# Side-chain replacements in a minibinder against interleukin-1

The surface of interleukin-1 covered by the binder ran from a helical stretch near the N terminus, through a loop rich in charged residues, to a largely hydrophobic group of strands and their adjoining loops. The binder was a helical protein of 70 residues.

Target sequence: MELQKRIVDGELEDLFCEFKDKEAVKDPWNFRMWDIEQKYFVFENNDLIATPLDSRTPEQLMAVVPNDNLDFKNRPIFMGLTGKTKALSCLKSTTGEPQLVILENNIMDFYSDTKEFKNFSFYVFTRGSKSTCCFESAAFPGWFLSTSIHPNMLVGLCKLGGPEIILFHFEKVASTPK

Starting binder sequence: MPLRRRLEGLASLSPDELIQYFAESPSWFFDLYVGFLSREDRRIFKAILREKAARMSLEQKKRFIAALRQ

Predicted starting complex, target first:
Amino acid sequence: MELQKRIVDGELEDLFCEFKDKEAVKDPWNFRMWDIEQKYFVFENNDLIATPLDSRTPEQLMAVVPNDNLDFKNRPIFMGLTGKTKALSCLKSTTGEPQLVILENNIMDFYSDTKEFKNFSFYVFTRGSKSTCCFESAAFPGWFLSTSIHPNMLVGLCKLGGPEIILFHFEKVASTPK
Amino acid sequence: MPLRRRLEGLASLSPDELIQYFAESPSWFFDLYVGFLSREDRRIFKAILREKAARMSLEQKKRFIAALRQ
């Protein structure tokens, strides 16, 4: 008990020390993103599509910043297209259903503002395993960033329990592409 | 919005709530979150975690380690 407690306390302190004292980052982080069926994002002809891993088309990296204006317990973020001034947004369609719309916006402008920007925000959680996550629309709870089971279809939104894929791998890129 | 609001929210969690919050979070999210904090706010963040851990039972601490390691 006493030895086990000291080992556990030492492990916790080591983990806390891994949060290093560095100057704050003021630029988006860039991620590789692909669904659990191995489709990657590409941006072509003004469309964001999901395509198989062996595609020769250059993948679109995703730019991410936290949303400091929403409840942190929901892990709110903004998402954009790395190297472009484009942000992912969730807007109500004319039929009343949420849809993903890519708008001409710089996500760092949202970060610098005091507004909530729920239409541009996603809540992040792990699901199924620690290596995968899903992205819930902050503006439309129960709707998630999604990809079709078919290749080369638009990235969109899908209701929880719907037919599309909502689980993604998300890997930080060490350098920022242009 | 002041970054301190986020730290105040974290400080308000019970030990079990804190463990669950980390368990449900992808590891990259906390790296992102901490990366946008100032040096001083990172120290406050660590101080909050240490204070919460000091109030944990041995079994809670083991669960917290598991949540932090991912």
């Amino acid at each position: 008990m006493e030895l086990q407690k000291r080992i556990v306390d030492g492990e916790l302190e080591d983990l806390f020390c891994e949060f290093k004292d560095k100057e704050a980052v003021k630029d988006p982080w860039n991620f590789r993103m692909w669904d659990i069926e191995q489709k990657y994002f590409v941006f072509e002809n003004n469309d964001l599509i999901a395509t198989p891993l062996d595609s020769r088309t250059p993948e679109q990296l995703m730019a991410v910043v936290p949303n400091d204006n929403l409840d942190f317990k929901n892990r709110p973020i903004f998402m954009g297209l790395t190297g472009k001034t484009k942000a992912l947004s969730c807007l109500k369609s004319t039929t009343g259903e949420p849809q993903l719309v890519i708008l001409e916006n710089n996500i760092m402008d949202f970060y610098s503002d005091t507004k909530e920007f729920k239409n541009f925000s996603f809540y992040v959680f792990t699901r199924g395993s620690k290596s995968t996550c899903c992205f819930e629309s902050a503006a439309f709870p129960g709707w998630f960033l999604s990809t079709s089971i078919h290749p080369n279809m638009l990235v969109g939104l899908c209701k929880l329990g719907g037919p599309e894929i909502i689980l993604f791998h998300f890997e930080k890129v060490a350098s920022t592409p242009k | 919005m002041p970054l301190r609001r986020r730290l105040e929210g974290l400080a308000s969690l019970s030990p079990d709530e804190l463990i669950q919050y980390f368990a449900e979070s992808p590891s990259w999210f906390f790296d992102l979150y901490v990366g946008f904090l100032s040096r001083e706010d990172r120290r406050i963040f660590k101080a909050i975690l240490r204070e919460k851990a000091a109030r944990m039972s041995l079994e809670q601490k083991k669960r917290f380690i598991a949540a932090l390691r991912q």

All structures and binding outcomes described here were computed, and none was measured. Each trial made replacements in the running best and was compared with it. Replacements always refer to binder residues.

## The target's helical face and the edge of its strands

Trial 1 combined Phe30Lys with Leu49Met and scored above the starting design. Position 30 had no steady target contact with either side chain. In binder helix 4, Leu49 had touched target Phe16 and Phe19, whereas methionine touched only Phe16. Binder Phe36 also gained contact with target Trp29, but other contacts were lost, leaving no clear explanation for the gain. Both replacements were carried forward.

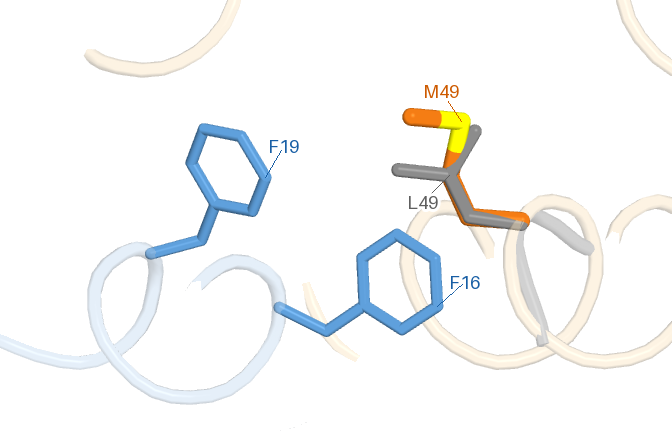
Leu49Met beside target Phe16 and Phe19, with the old side chain in gray, the new one in orange and target residues in blue. These views use one predicted model apiece and draw its polar contacts as dashes; the discussion ignores those that don't recur across predictions.

In trial 2, Asp41Gln and Met49Leu left predicted binding about the same, and neither was kept. Position 41 made no lasting contact before or after. Leucine recovered the contact with target Phe19, which suggested that this contact added little.

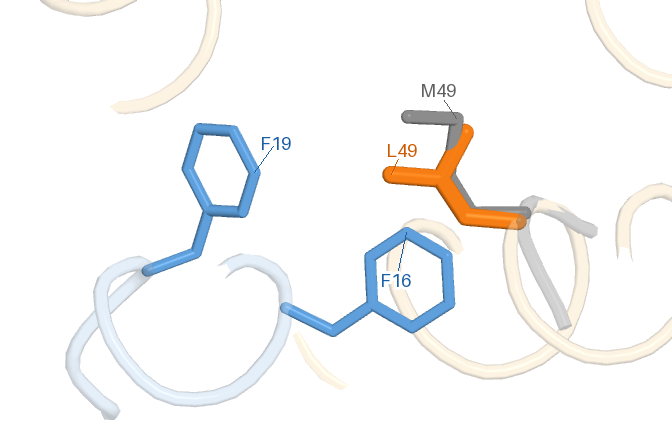
Met49Leu with target Phe16 and Phe19.

Pro26Thr and Arg50Tyr, in trial 3, were predicted to destabilize the complex. From a binder loop, Pro26 had rested against target Val124, Phe125 and Thr126, but threonine reached only Thr126, and binder Glu24 lost its backbone hydrogen bonds to that residue. Tyrosine at position 50 exchanged a salt bridge with target Glu13 for a hydrogen bond. Either a looser loop or the lost charge pair could have been responsible.

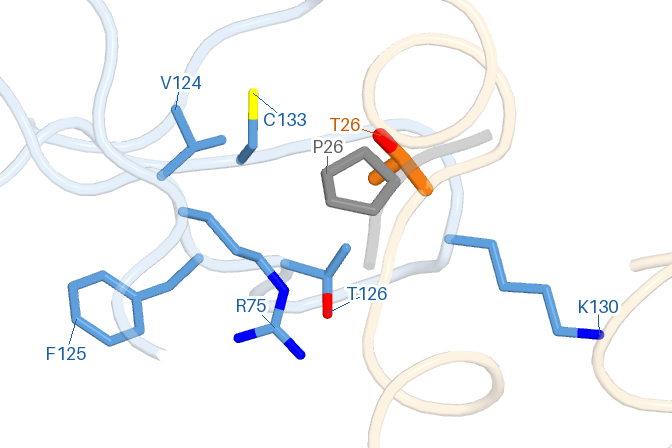
Pro26Thr with target residues including Val124, Phe125 and Thr126.

## The central hydrophobic patch

With Leu32Gln and Met49Ile, the trial 4 design was less likely to bind, by the model. Leu32 in binder helix 3 had lain against target Trp29, Val64 and Pro66. Glutamine kept these neighbours and hydrogen-bonded to the Val64 backbone, which may not have repaid the cost of burying a polar amide. Isoleucine preserved the contact with target Phe16, while binder Gly35 and Phe36 lost hold of target Val25.

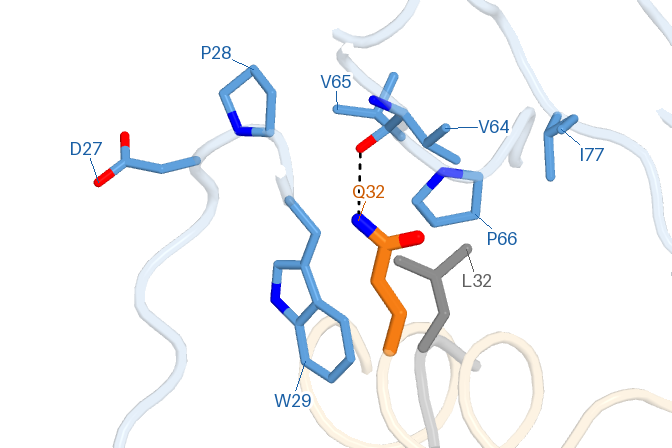
Leu32Gln with target residues including Trp29, Val64 and Pro66.

Trial 5 paired Leu10Val with Leu32Pro and scored below the running best. The shorter valine only grazed target Phe72, which leucine had contacted. Proline kept target Trp29 and Val64 but traded Pro66 for Phe31. Lacking an amide hydrogen, it may also have strained helix 3.

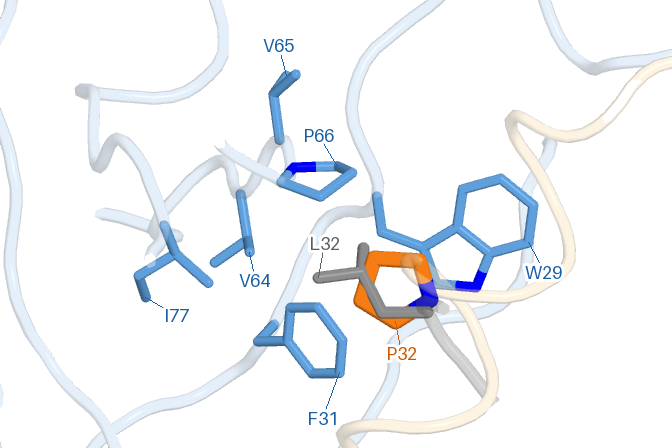
Leu32Pro with target residues including Trp29, Phe31, Val64 and Pro66.

Arg6Trp and Phe36Pro, in trial 6, were predicted to boost binding, and both entered the running best. Tryptophan stayed against target Phe72, and the salt bridge from position 6 to target Asp68 gave way to backbone hydrogen bonds from binder Leu3, Arg4 and Trp6. Proline retained target Pro66 but gave up Val25, Trp29, Val65 and Tyr111. Better seating of the binder's N terminus may have outweighed that loss, although neither replacement was tested alone.

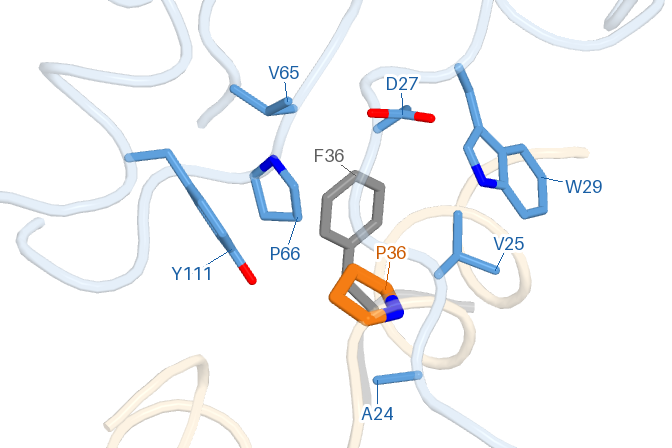
Phe36Pro with target residues including Val25, Trp29, Val65, Pro66 and Tyr111.

## Binder helices 4 and 5

Trial 7, with Arg43Glu and Met49Leu, scored about level with the running best, which stayed unchanged. Glutamate lost the arginine's contact with target Asp21, and the salt bridge to that aspartate passed from binder Lys46 to Arg39. Leucine, like methionine, touched target Phe16. The basic residues of helix 4 appeared able to cover for one another.

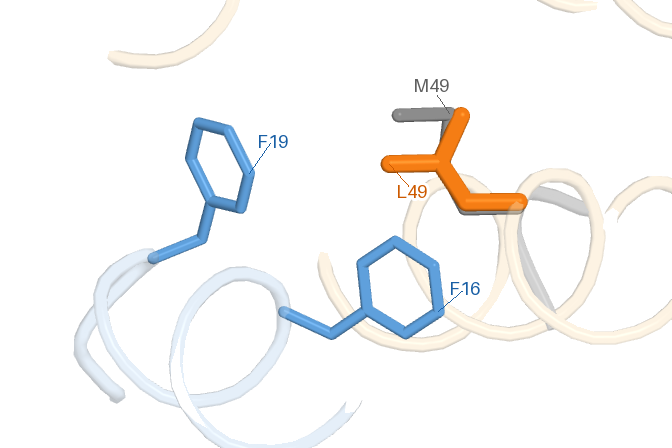
Met49Leu near target Phe16 and Phe19.

In trial 8, Tyr33Phe and Ile65Lys were predicted to diminish binding. Without its hydroxyl, position 33 still touched target Pro66 but lost hydrogen bonds to the backbone of Asn67 and Pro76. In helix 5, lysine formed a salt bridge with target Glu11 while giving up the isoleucine's contacts with Val8 and Leu12. The new charge pair apparently did not offset these polar and hydrophobic losses.

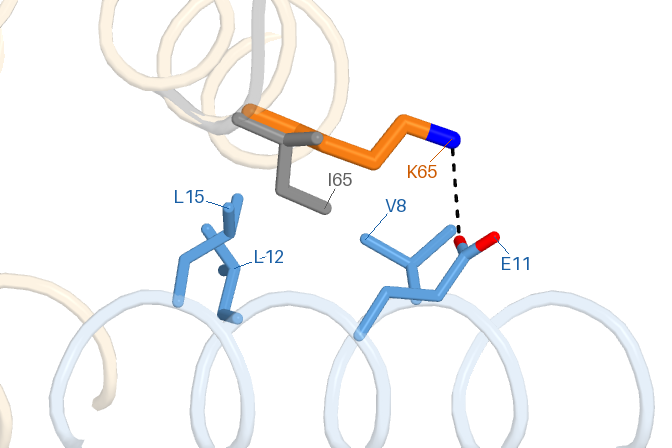
Ile65Lys with target Val8, Glu11, Leu12 and Leu15.

## Around target Arg75

Leu13Tyr and Glu24Gln made little difference to predicted binding in trial 9 and were not retained. Tyrosine kept the contact with target Phe72 and added Lys73. Glutamine lost the salt bridge to target Arg75 but preserved the backbone hydrogen bonds to Thr126. The bridge may have been dispensable, or the two effects may have cancelled.

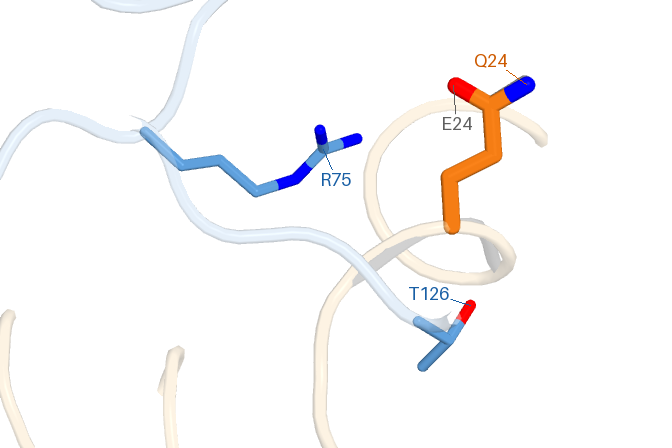
Glu24Gln with target Arg75 and Thr126.

Trial 10 introduced Ser25His and Arg39Pro and scored far below the running best. The small loop serine had hydrogen-bonded to target Arg75, whereas histidine merely leaned against it, and binder Tyr21 lost its hydrogen bonds to target Phe72 and Arg75. Proline removed the contacts of position 39 with target Lys22 and Glu23. Crowding near Arg75 and a disturbed helix 4 were both plausible causes.

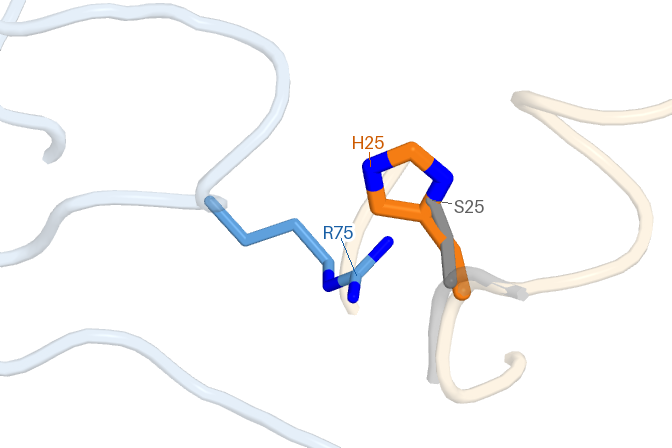
Ser25His with target Arg75.

## The target's charged loop and adjoining helix

The trial 11 design, carrying Ala23Leu and Arg42Asn, was less likely to bind, by the model. Alanine had only brushed target Thr126, and leucine found no steady partner. Arginine had hydrogen-bonded to the backbone of target Lys20 and Lys22, but the shorter asparagine reached only Lys20. Binder Gly35 also lost its backbone bond to target Val25, suggesting a looser grip on this loop.

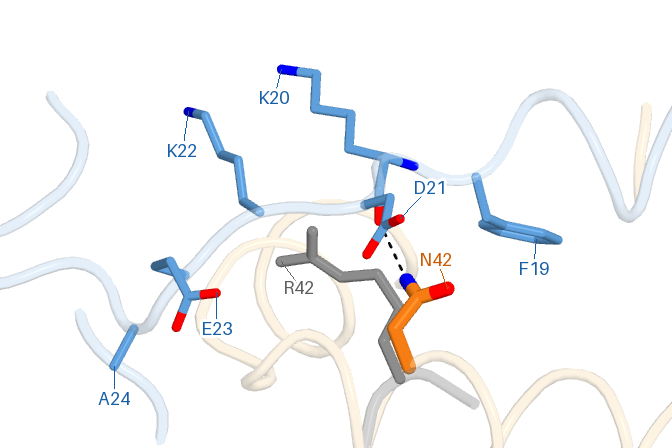
Arg42Asn with the target loop from Phe19 to Ala24.

Phe45Leu and Leu68Tyr were predicted to destabilize the complex in trial 12. Position 45 still touched target Phe19, and tyrosine at position 68 reached Phe19 as well as Leu15. These local contacts did not explain the decline, although binder Tyr21, Phe29 and Lys30 each lost an interaction with the target.

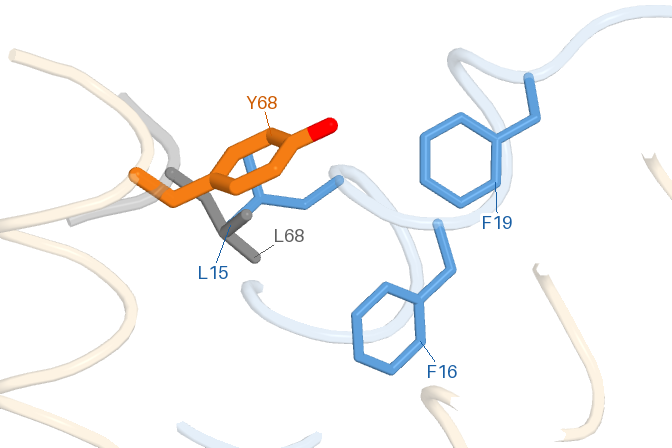
Leu68Tyr with target Leu15, Phe16 and Phe19.

## The pocket on the target's strands

Trial 13, with Trp28Phe and Arg39Glu, scored below the running best. Binder Trp28 had nestled among target Phe31, Val124, Cys133, Phe135 and Phe170, and the smaller ring no longer reached Phe135. Glutamate at position 39 lost contact with target Lys22 and Glu23. Poorer filling of the pocket may have contributed, as may a negative charge near the target loop's acidic residues.

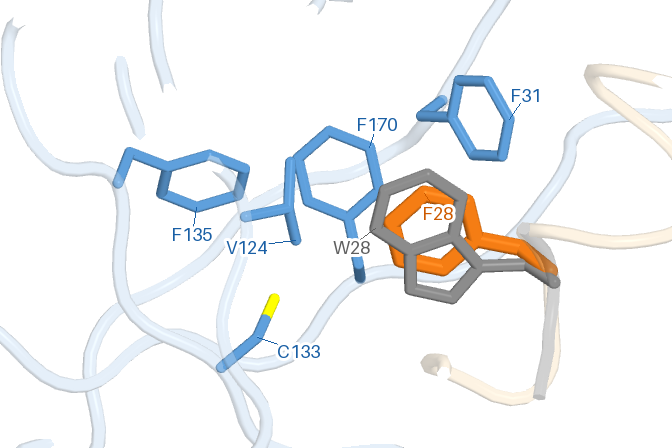
Trp28Phe with target Phe31, Val124, Cys133, Phe135 and Phe170.

In trial 14, Trp28Met and Ile65Leu were predicted to diminish binding. Methionine retained only target Phe31 and Phe170 in the pocket, and leucine at position 65 lost target Val8. Together with trial 13, this suggested a preference for the broad tryptophan ring, though neither trial isolated it.

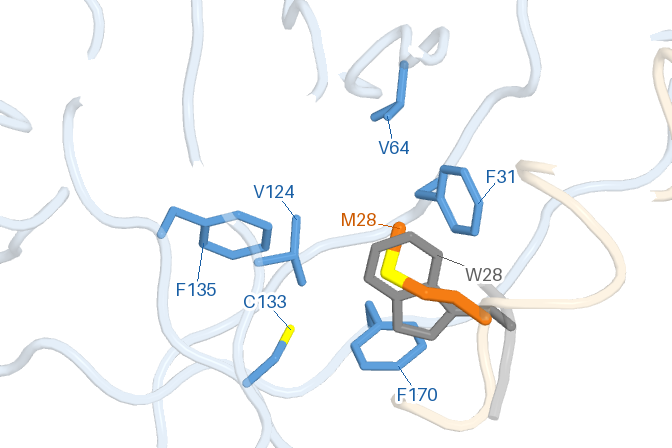
Trp28Met with target residues including Phe31, Val124, Phe135 and Phe170.

Pro26Phe and Lys46Leu made the trial 15 design less likely to bind, by the model. Phenylalanine touched the same target residues as proline, yet binder Glu24 lost its backbone hydrogen bonds to target Thr126, as it had in trial 3. Proline may therefore have served to shape the loop. Leucine at position 46 added contacts with target Phe16 and Lys20 but forfeited the salt bridge to Asp21 and the hydrogen bond to the Phe19 backbone.

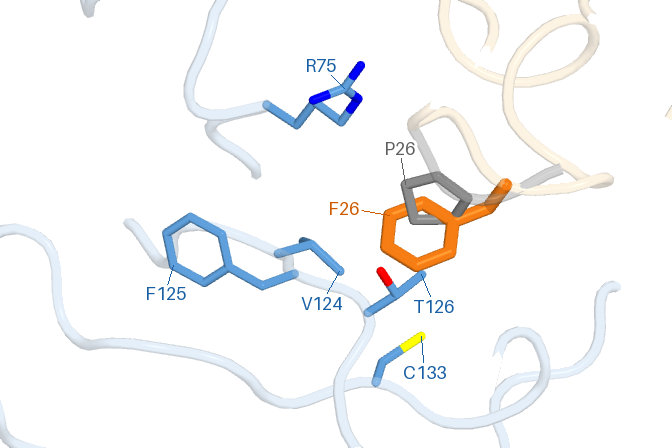
Pro26Phe with target Arg75, Val124, Phe125, Thr126 and Cys133.

## The junction of binder helices 3 and 4

Trial 16 combined Gly35Ala with Pro36Phe and was predicted to stabilize the complex. Alanine kept the backbone hydrogen bond to target Val25 and added packing against Val25 and Trp29. The restored phenylalanine reached target Val25, Val65 and Tyr111 as well as Pro66, and binder Leu37 gained a backbone bond to target Ala24. Fuller hydrophobic coverage probably helped, although the share of each replacement was unresolved. Both were carried forward.

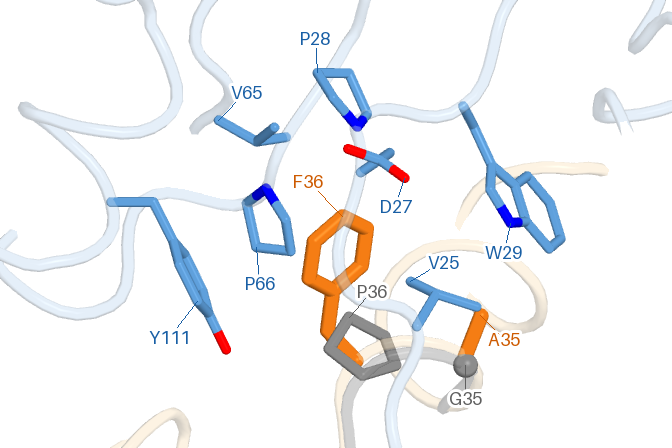
Pro36Phe and Gly35Ala with target residues including Val25, Trp29, Val65, Pro66 and Tyr111.

With Arg39Trp and Arg69Leu, the trial 17 design was about as likely to bind as the running best, by the model, and was not adopted. Tryptophan lost the salt bridge to target Glu23 but stayed against Asp21 and Lys22, forming a backbone hydrogen bond with the latter. Leucine kept target Leu15 while losing the bridge to Glu11. Neither salt bridge appeared essential.

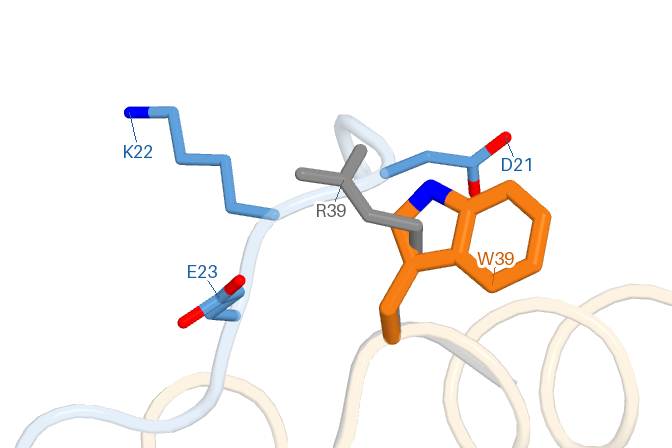
Arg39Trp with target Asp21, Lys22 and Glu23.

## The interface as a whole

The design from trial 16 was the best overall. It scored far above the start, and its interface was predicted with confidence. It differed from the starting design by Arg6Trp, Phe30Lys, Gly35Ala and Leu49Met.

Final binder sequence: MPLRRWLEGLASLSPDELIQYFAESPSWFKDLYVAFLSREDRRIFKAIMREKAARMSLEQKKRFIAALRQ

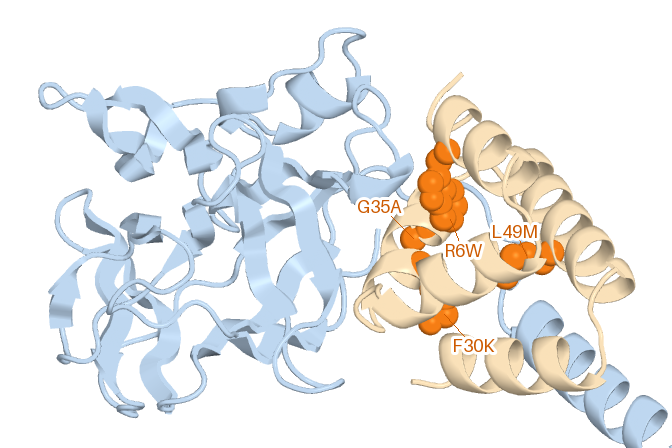
The whole final complex, with the target in pale blue, the binder in pale orange and side chains that differ from the start as orange spheres.

Because replacements came in pairs, preferences at single positions remained inferences. The predictions favored a hydrophobic centre on the binder: tryptophan at 28 to fill the strand pocket, leucine at 32 against target Trp29 and Val64, and alanine at 35 with phenylalanine at 36 over target Val25. On the flanks, they favored binder Trp6 and Leu10 against target Phe72, and binder Phe45 and Ile65 against target Phe19 and the N-terminal helical face, respectively.

Around this centre, the predictions favored a small serine at binder position 25, a rigid proline at 26, and side chains able to hydrogen-bond to the target backbone at 33, 42 and 46, namely tyrosine, arginine and lysine. Position 49 accepted leucine or methionine, and the charges at 24, 39, 43 and 69 appeared replaceable. The changes to avoid, by the model, were smaller side chains at 28 or 42, polar ones at 32 or 65, bulk at 25, loss of proline at 26, glutamate at 39, and proline at 32 or 39.